Target, a DUF523 domain-containing protein from Pseudomonadota: MTRGRDGVADAVVRPRLLVSACLLGEQVRYDGRRLPVDPSIARWAAAGVVVSCCPEVAGGLPVPRPAAEIAADGAVRCRDGRNVSAPFRRGAEAALALCRRHAIRLALLQERSPSCGVSRIYDGSFSGRLVAGSGVTAALLRRHGIRVFGPHQLREVAQALQSEAG

Starting nanobody: QVQLQESGGGLVQPGGSLRLSCIASGRTSSIYFMGWFRQVPGKERTFVSGILWSGGITYYVNSVKGRFTISRDRAKNTVYLQMNSLKPEDTAVYYCAAGVINSAGYYWGQGTQVTVSS

The nanobody began against the target's Val50–Cys54 stretch, an alanine-rich helix spanning Ala42–Ala47, and the flanking Glu26, Arg101 and His102. Numbering is sequential along each chain, not an antibody scheme, and all mutations are in the nanobody. The structures were modeled, and every binding effect is a prediction drawn from them.

## Trial 1: T58I/G105F/Y107R

Thr58 in CDR2 grazed target Ala46; in CDR3, Gly105 grazed target His102 and Tyr107 had no lasting partner. The variant was predicted to bind far more weakly. Only Phe105 engaged the target, at Arg101 and His102, and the nanobody shifted, perhaps to accommodate the ring.

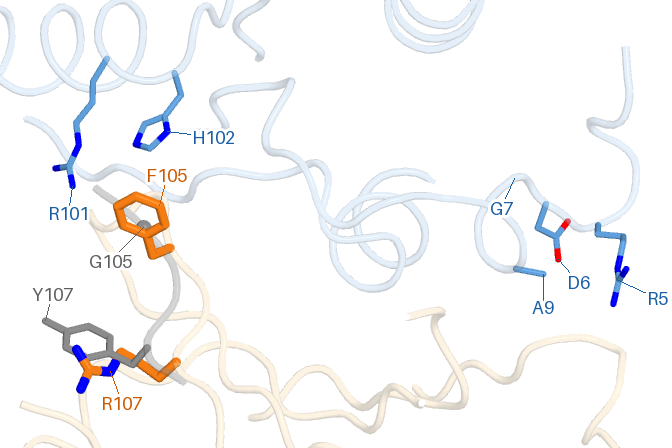
G105F/Y107R near target Arg5, Asp6, Arg101 and His102, with old side chains gray, new ones orange and target residues blue. Here and below, any dashes link polar atoms that lie close in one sampled model; some don't hold up in repeat predictions, and the text doesn't count them.

## Trial 2: Y32F/F33N

In CDR1, Tyr32 touched target Glu26 and Ser52 and hydrogen-bonded to the Val50 backbone, while Phe33 covered target Ala46 and Gly48. Predicted binding was essentially unchanged. Phe32 traded its hydrogen bond for nonpolar contact with target Leu24 and Val50, Asn33 bonded to the Ala45 backbone, and the nanobody's Tyr106 took over the Val50 bond. Gains and losses apparently balanced.

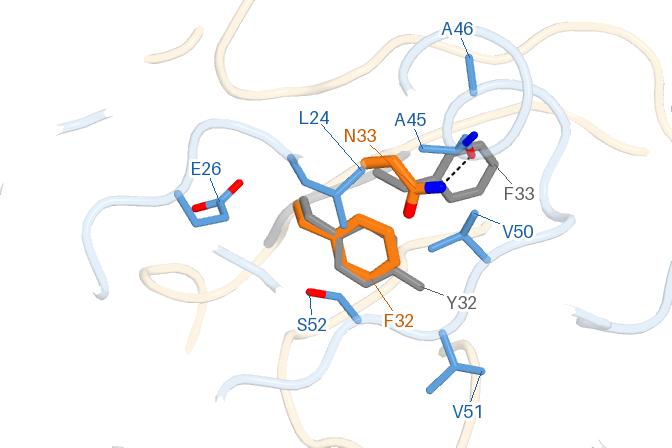
Y32F/F33N among target Leu24, Glu26, Ala45 and Val50.

## Trial 3: Y32F/F33N/G55V

The same pair, replacing the rings near target Ser52 and Ala46, was joined by a mutation at CDR2 Gly55, which had no persistent contact. This design was expected to be a stronger binder and became the parent sequence. Val55 met target Val37. Since the pair alone was neutral, the gain pointed to G55V, probably through added hydrophobic contact.

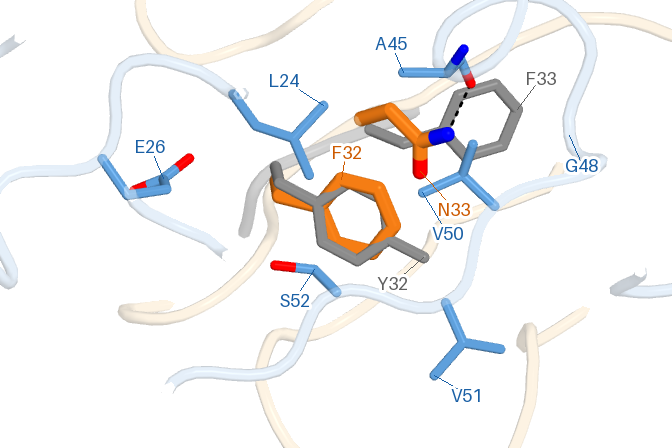
Y32F/F33N beside target Leu24, Ala45, Val50 and Ser52.

## Trial 4: Y59W/G105Y

CDR2 Tyr59 lay against target Val8 and Arg43, and Gly105 skimmed target His102. The mutations were expected to hurt. Trp59 kept only Arg43, while Tyr105 gained contact and a hydrogen bond with target Arg101. Either larger ring may have fitted poorly.

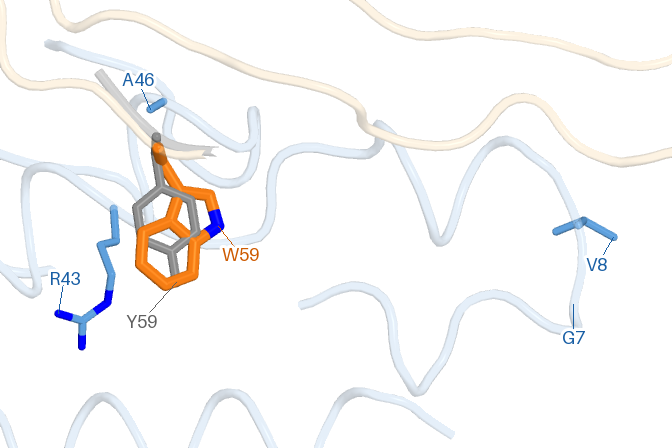
Y59W near target Val8, Arg43 and Ala46.

## Trial 5: L52P/Y59R

CDR2 Leu52 touched target Leu24 and Ala42, and Tyr59 touched Val8 and Arg43. Binding was predicted to stay about level, and the parent sequence was retained. Pro52 settled on target Ala42, Ala45 and Ala46, and Arg59 on Ala46 and Ala47. Wider coverage of the helix may have offset the lost contacts.

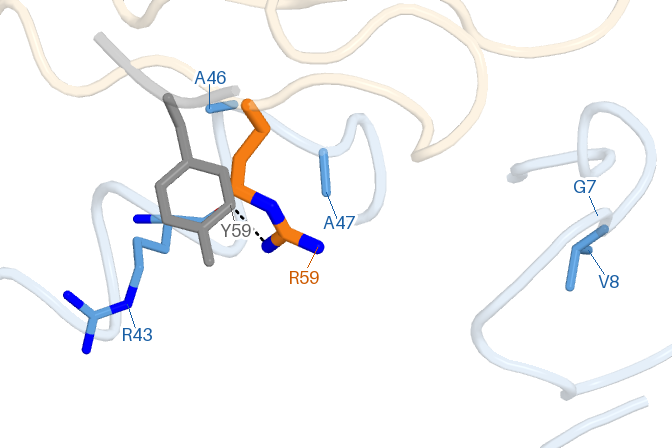
Y59R near target Arg43, Ala46 and Ala47.

## Trial 6: F32Y/S54N/S103R

Phe32 rested on target Leu24, Val50 and Ser52, CDR2 Ser54 bonded to the Leu24 backbone and touched Gly25, and CDR3 Ser103 brushed target Val51, Ser52 and Leu98. The set was predicted to destabilize the complex. Tyr32 regained its Val50 bond, Asn54 bonded to target Glu26, and Arg103 remained peripheral. The nanobody's Ala104 lost its backbone bond to target His102, but the contacts offered no clear explanation.

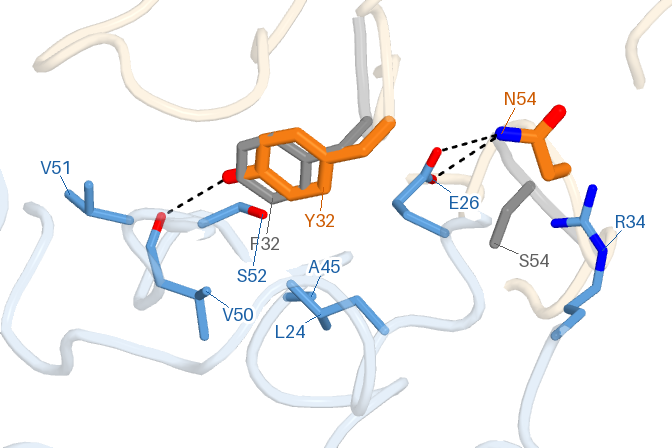
F32Y/S54N near target Leu24, Glu26, Arg34 and Val50.

## Trial 7: I31L/Y59I/S103G

CDR1 Ile31 grazed target Glu26, Tyr59 touched Val8 and Arg43, and Ser103 sat loosely by Val51, Ser52 and Leu98. Predicted to bind more tightly, this variant became the parent sequence. Leu31 and Gly103 stayed marginal, but Ile59 lay across target Ala42, Arg43 and Ala46. The nanobody repositioned, bringing its Phe37 onto target Ala47 and moving Val55 to target Gly25 and Arg34. A compact aliphatic side chain plausibly suited the helix's small alanines, though no mutation was isolated.

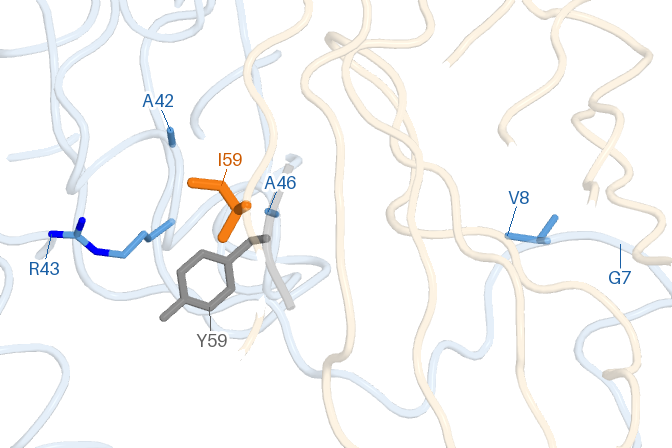
Y59I near target Ala42, Arg43 and Ala46.

## Trial 8: L31I/I59Y

These reversions replaced Leu31, at the edge of target Glu26, and Ile59, on target Ala42, Arg43 and Ala46. The result was expected to be a weaker binder. Ile31 had no lasting contact, Tyr59 touched only Arg43 and Ala47, and the binding position moved again. Gly103 alone therefore did not sustain the previous gain, and the contacts suggested that position 59 mattered more than 31.

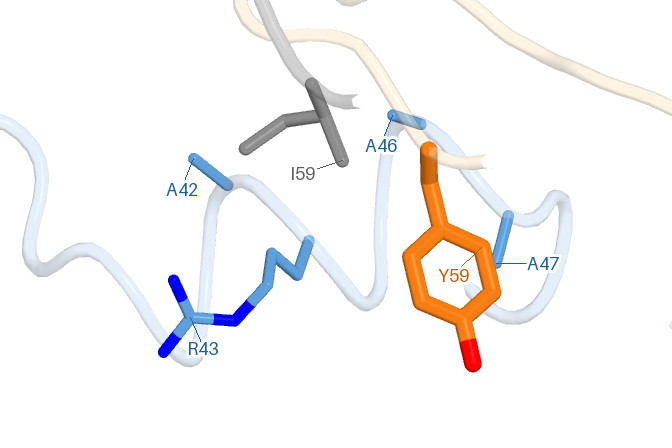
I59Y beside target Ala42, Arg43, Ala46 and Ala47.

## Trial 9: F32N/I101T/G103V

Phe32 covered target Leu24, Val50 and Ser52, CDR3 Ile101 leaned on target Glu26, and Gly103 lay lightly by Val51, Ser52 and Leu98. Together the mutations were expected to hurt. Asn32 reached only Glu26, Thr101 hydrogen-bonded to it, and Val103 added little. The new bond probably could not repay the lost aromatic packing.

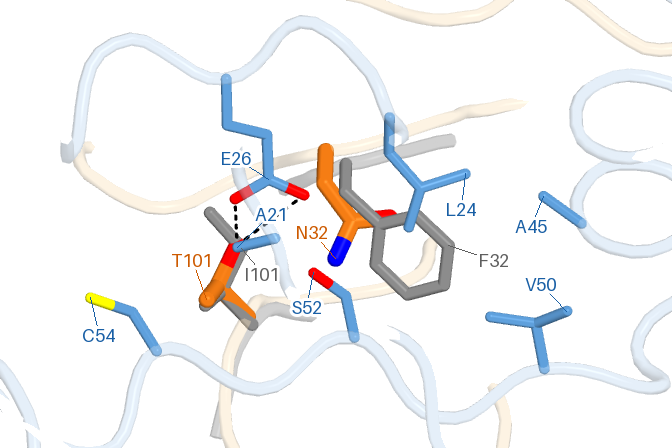
I101T/F32N among target Leu24, Glu26, Val50 and Ser52.

## Trial 10: L52N/N102W/Y106F

Leu52 touched target Ala42. In CDR3, Asn102 paired backbone to backbone with target Ser52, bonded to the Cys54 backbone and touched Ala58, while Tyr106 bonded to the Ala45 and Val50 backbones and touched Gly48. The variant was expected to be a much weaker binder. Asn52 kept Ala42, Trp102 met target Val57 and Ala58, and Phe106 kept Gly48, but all those hydrogen bonds vanished and the nanobody moved. They had likely anchored CDR3.

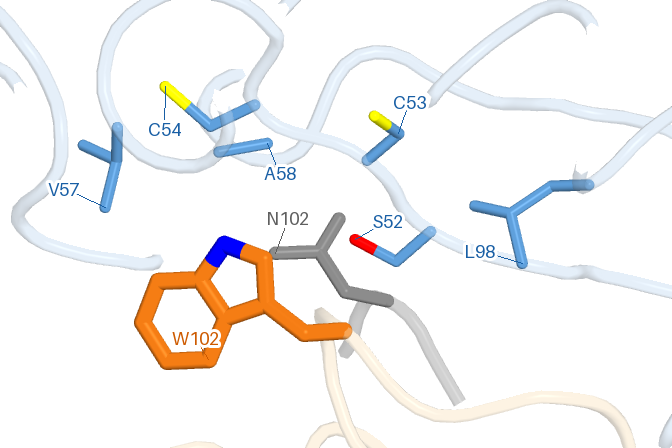
N102W near target Ser52, Cys54, Val57 and Ala58.

## Trial 11: N33V/G105D

Asn33 bonded to the target's Ala45 backbone, and Gly105 made only glancing contact with target His102. The pair was predicted to stabilize the complex and entered the parent sequence. Val33 merely brushed Ala45 and Ala46, whereas Asp105 formed a salt bridge with target Arg101 and a hydrogen bond with His102. Charge complementarity, which the earlier rings at 105 lacked, was the likeliest reason, although Val33 may have contributed.

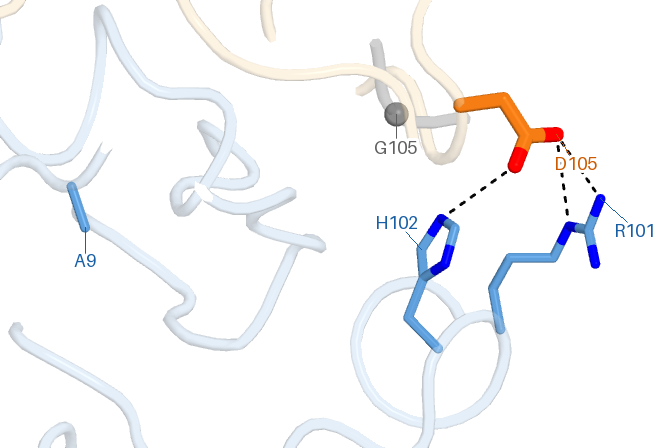
G105D beside target Arg101 and His102.

## Trial 12: L52R/A104Y

Leu52 sat on target Ala42, while CDR3 Ala104 touched target Arg101 and bonded through its backbone to His102. Binding was predicted to be far weaker. Yet Arg52 gained a salt bridge to target Glu26 and a bond to the Leu24 backbone, and Tyr104 kept alanine's contacts. Crowding or the cost of burying a charge may have outweighed these gains; the nanobody's Phe32 lost Glu26, and its Phe37 lost target Ala47.

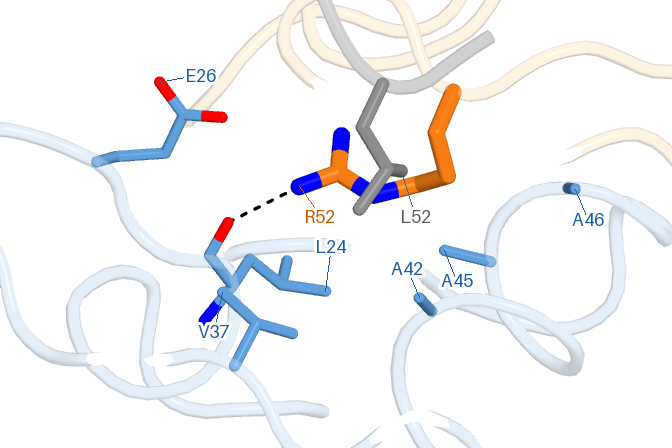
L52R among target Leu24, Glu26, Ala42 and Ala45.

## Trial 13: V33F/I101N

Val33 skimmed target Ala45 and Ala46, and Ile101 rested on target Glu26. The mutations were expected to hurt badly. Phe33 pressed on both alanines and Asn101 hydrogen-bonded to target Glu26 and Ser52, while Asp105 lost its His102 bond. As with threonine, a polar residue at 101 may have repaid desolvation poorly, but neither was tested alone.

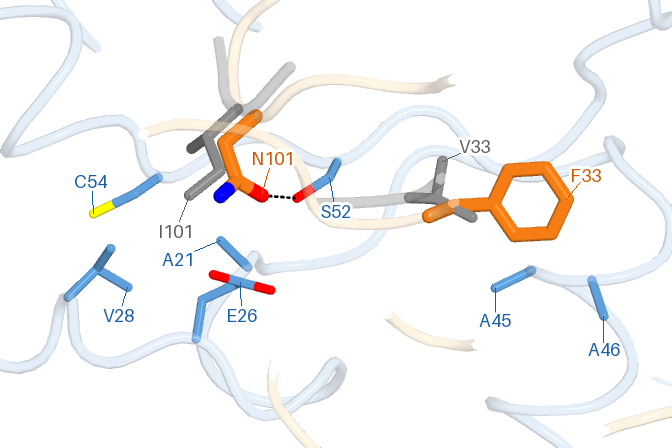
I101N/V33F near target Glu26, Ala45, Ala46 and Ser52.

## Trial 14: V33R/I59Y/D105G

Val33 lay loosely by target Ala45 and Ala46, Ile59 spanned Ala42, Arg43 and Ala46, and Asp105 held target Arg101 and His102. This combination was predicted to destabilize the complex severely. Arg33 touched target Ala46 and Gly48, Tyr59 exchanged Ala42 for Ala47, and Gly105 offered only a backbone bond to His102. Losing both the salt bridge and isoleucine's fit probably explained much of the drop.

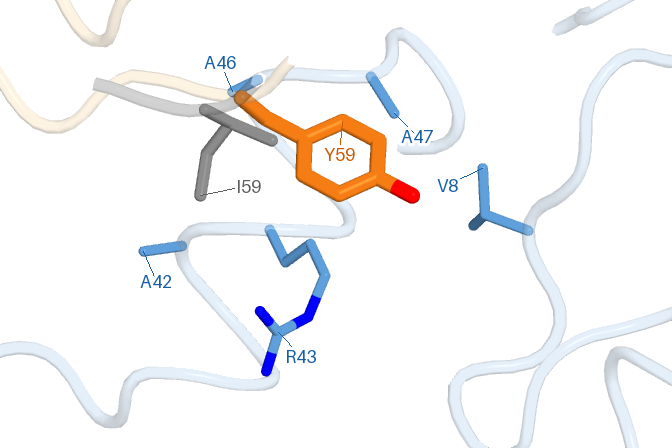
I59Y near target Ala42, Arg43, Ala46 and Ala47.

## Trial 15: S54E/V55T/Y106A

Ser54 hydrogen-bonded to target Glu26, Val55 touched Gly25 and Arg34, and Tyr106 lay on target Pro15 and Gly48 while bonding to the Val50 backbone. A much weaker binder was expected. Glu54 formed a salt bridge with target Arg34 but sat near the like-charged Glu26, Thr55 only grazed target Val37, and Ala106 lost hold of the target. Repulsion and lost packing could both have contributed.

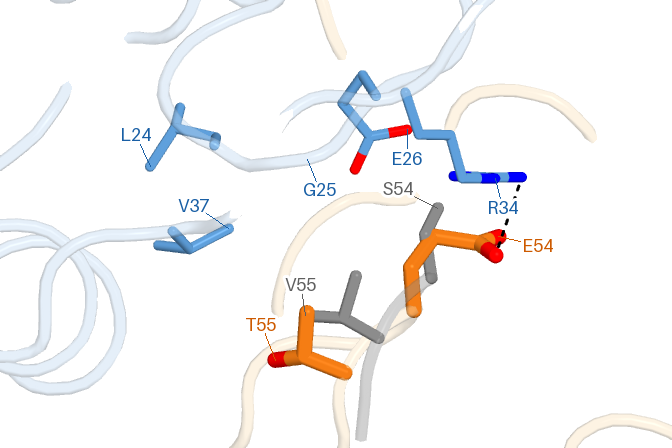
S54E/V55T near target Gly25, Glu26, Arg34 and Val37.

## Trial 16: F32I/N102R/Y106N

Phe32 covered target Leu24, Glu26, Val50 and Ser52, Asn102 engaged target Ser52, Cys54 and Ala58, and Tyr106 held Pro15, Gly48 and Val50. The variant was predicted to bind far more weakly. Ile32 retained only Glu26, Arg102 kept the Ser52 pairing but lost the Cys54 bond, and Asn106 scarcely reached the target. Removing two rings presumably left this surface poorly covered.

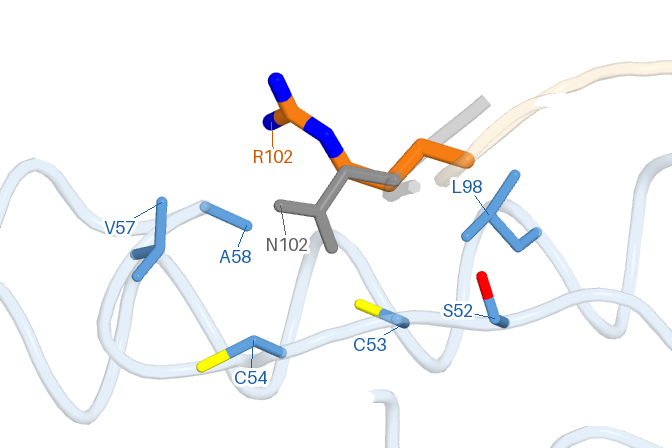
N102R beside target Ser52, Cys54 and Ala58.

## What the predictions favored

The best design came from trial 11 and carried I31L/Y32F/F33V/G55V/Y59I/S103G/G105D. It was predicted to bind far more tightly than the start, with a confidently modeled interface.

Final nanobody: QVQLQESGGGLVQPGGSLRLSCIASGRTSSLFVMGWFRQVPGKERTFVSGILWSVGITIYVNSVKGRFTISRDRAKNTVYLQMNSLKPEDTAVYYCAAGVINGADYYWGQGTQVTVSS

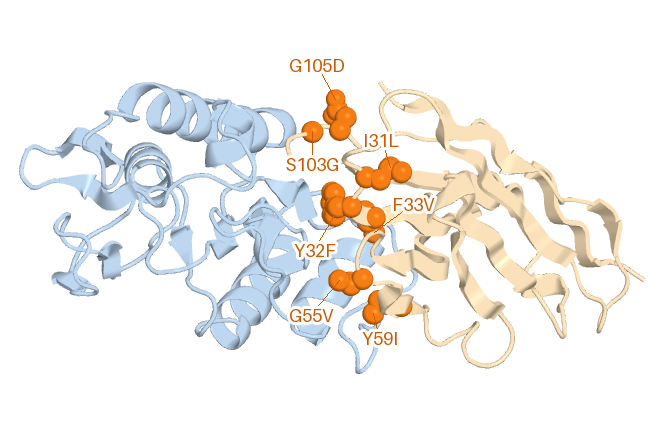
The final complex, with the target pale blue, the nanobody pale orange and side chains that differ from the start as orange spheres.

Most mutations came in groups, so single-position preferences remained inferences. In CDR3, the predictions favored Asn102 bonding to the target's Ser52 and Cys54 backbones, Tyr106 offering a ring to Pro15 and Gly48 and a hydroxyl to Val50, and an acidic residue at 105 facing target Arg101 and His102. Elsewhere they favored nonpolar side chains: an aromatic ring at 32 over target Leu24 and Val50, valine at 55 by target Gly25 and Arg34, isoleucine at 59 on the alanine-rich helix, and isoleucine at 101 against target Glu26.

Features to avoid, judging by variants with weaker predicted binding, were rings at nanobody positions 59, 104 or 105, bulky replacements for Asn102, loss of the rings at 32 or 106, polar residues at 101, arginine at 52, and an acid at 54 beside target Glu26. Extra hydrogen bonds or salt bridges did not by themselves ensure tighter predicted binding.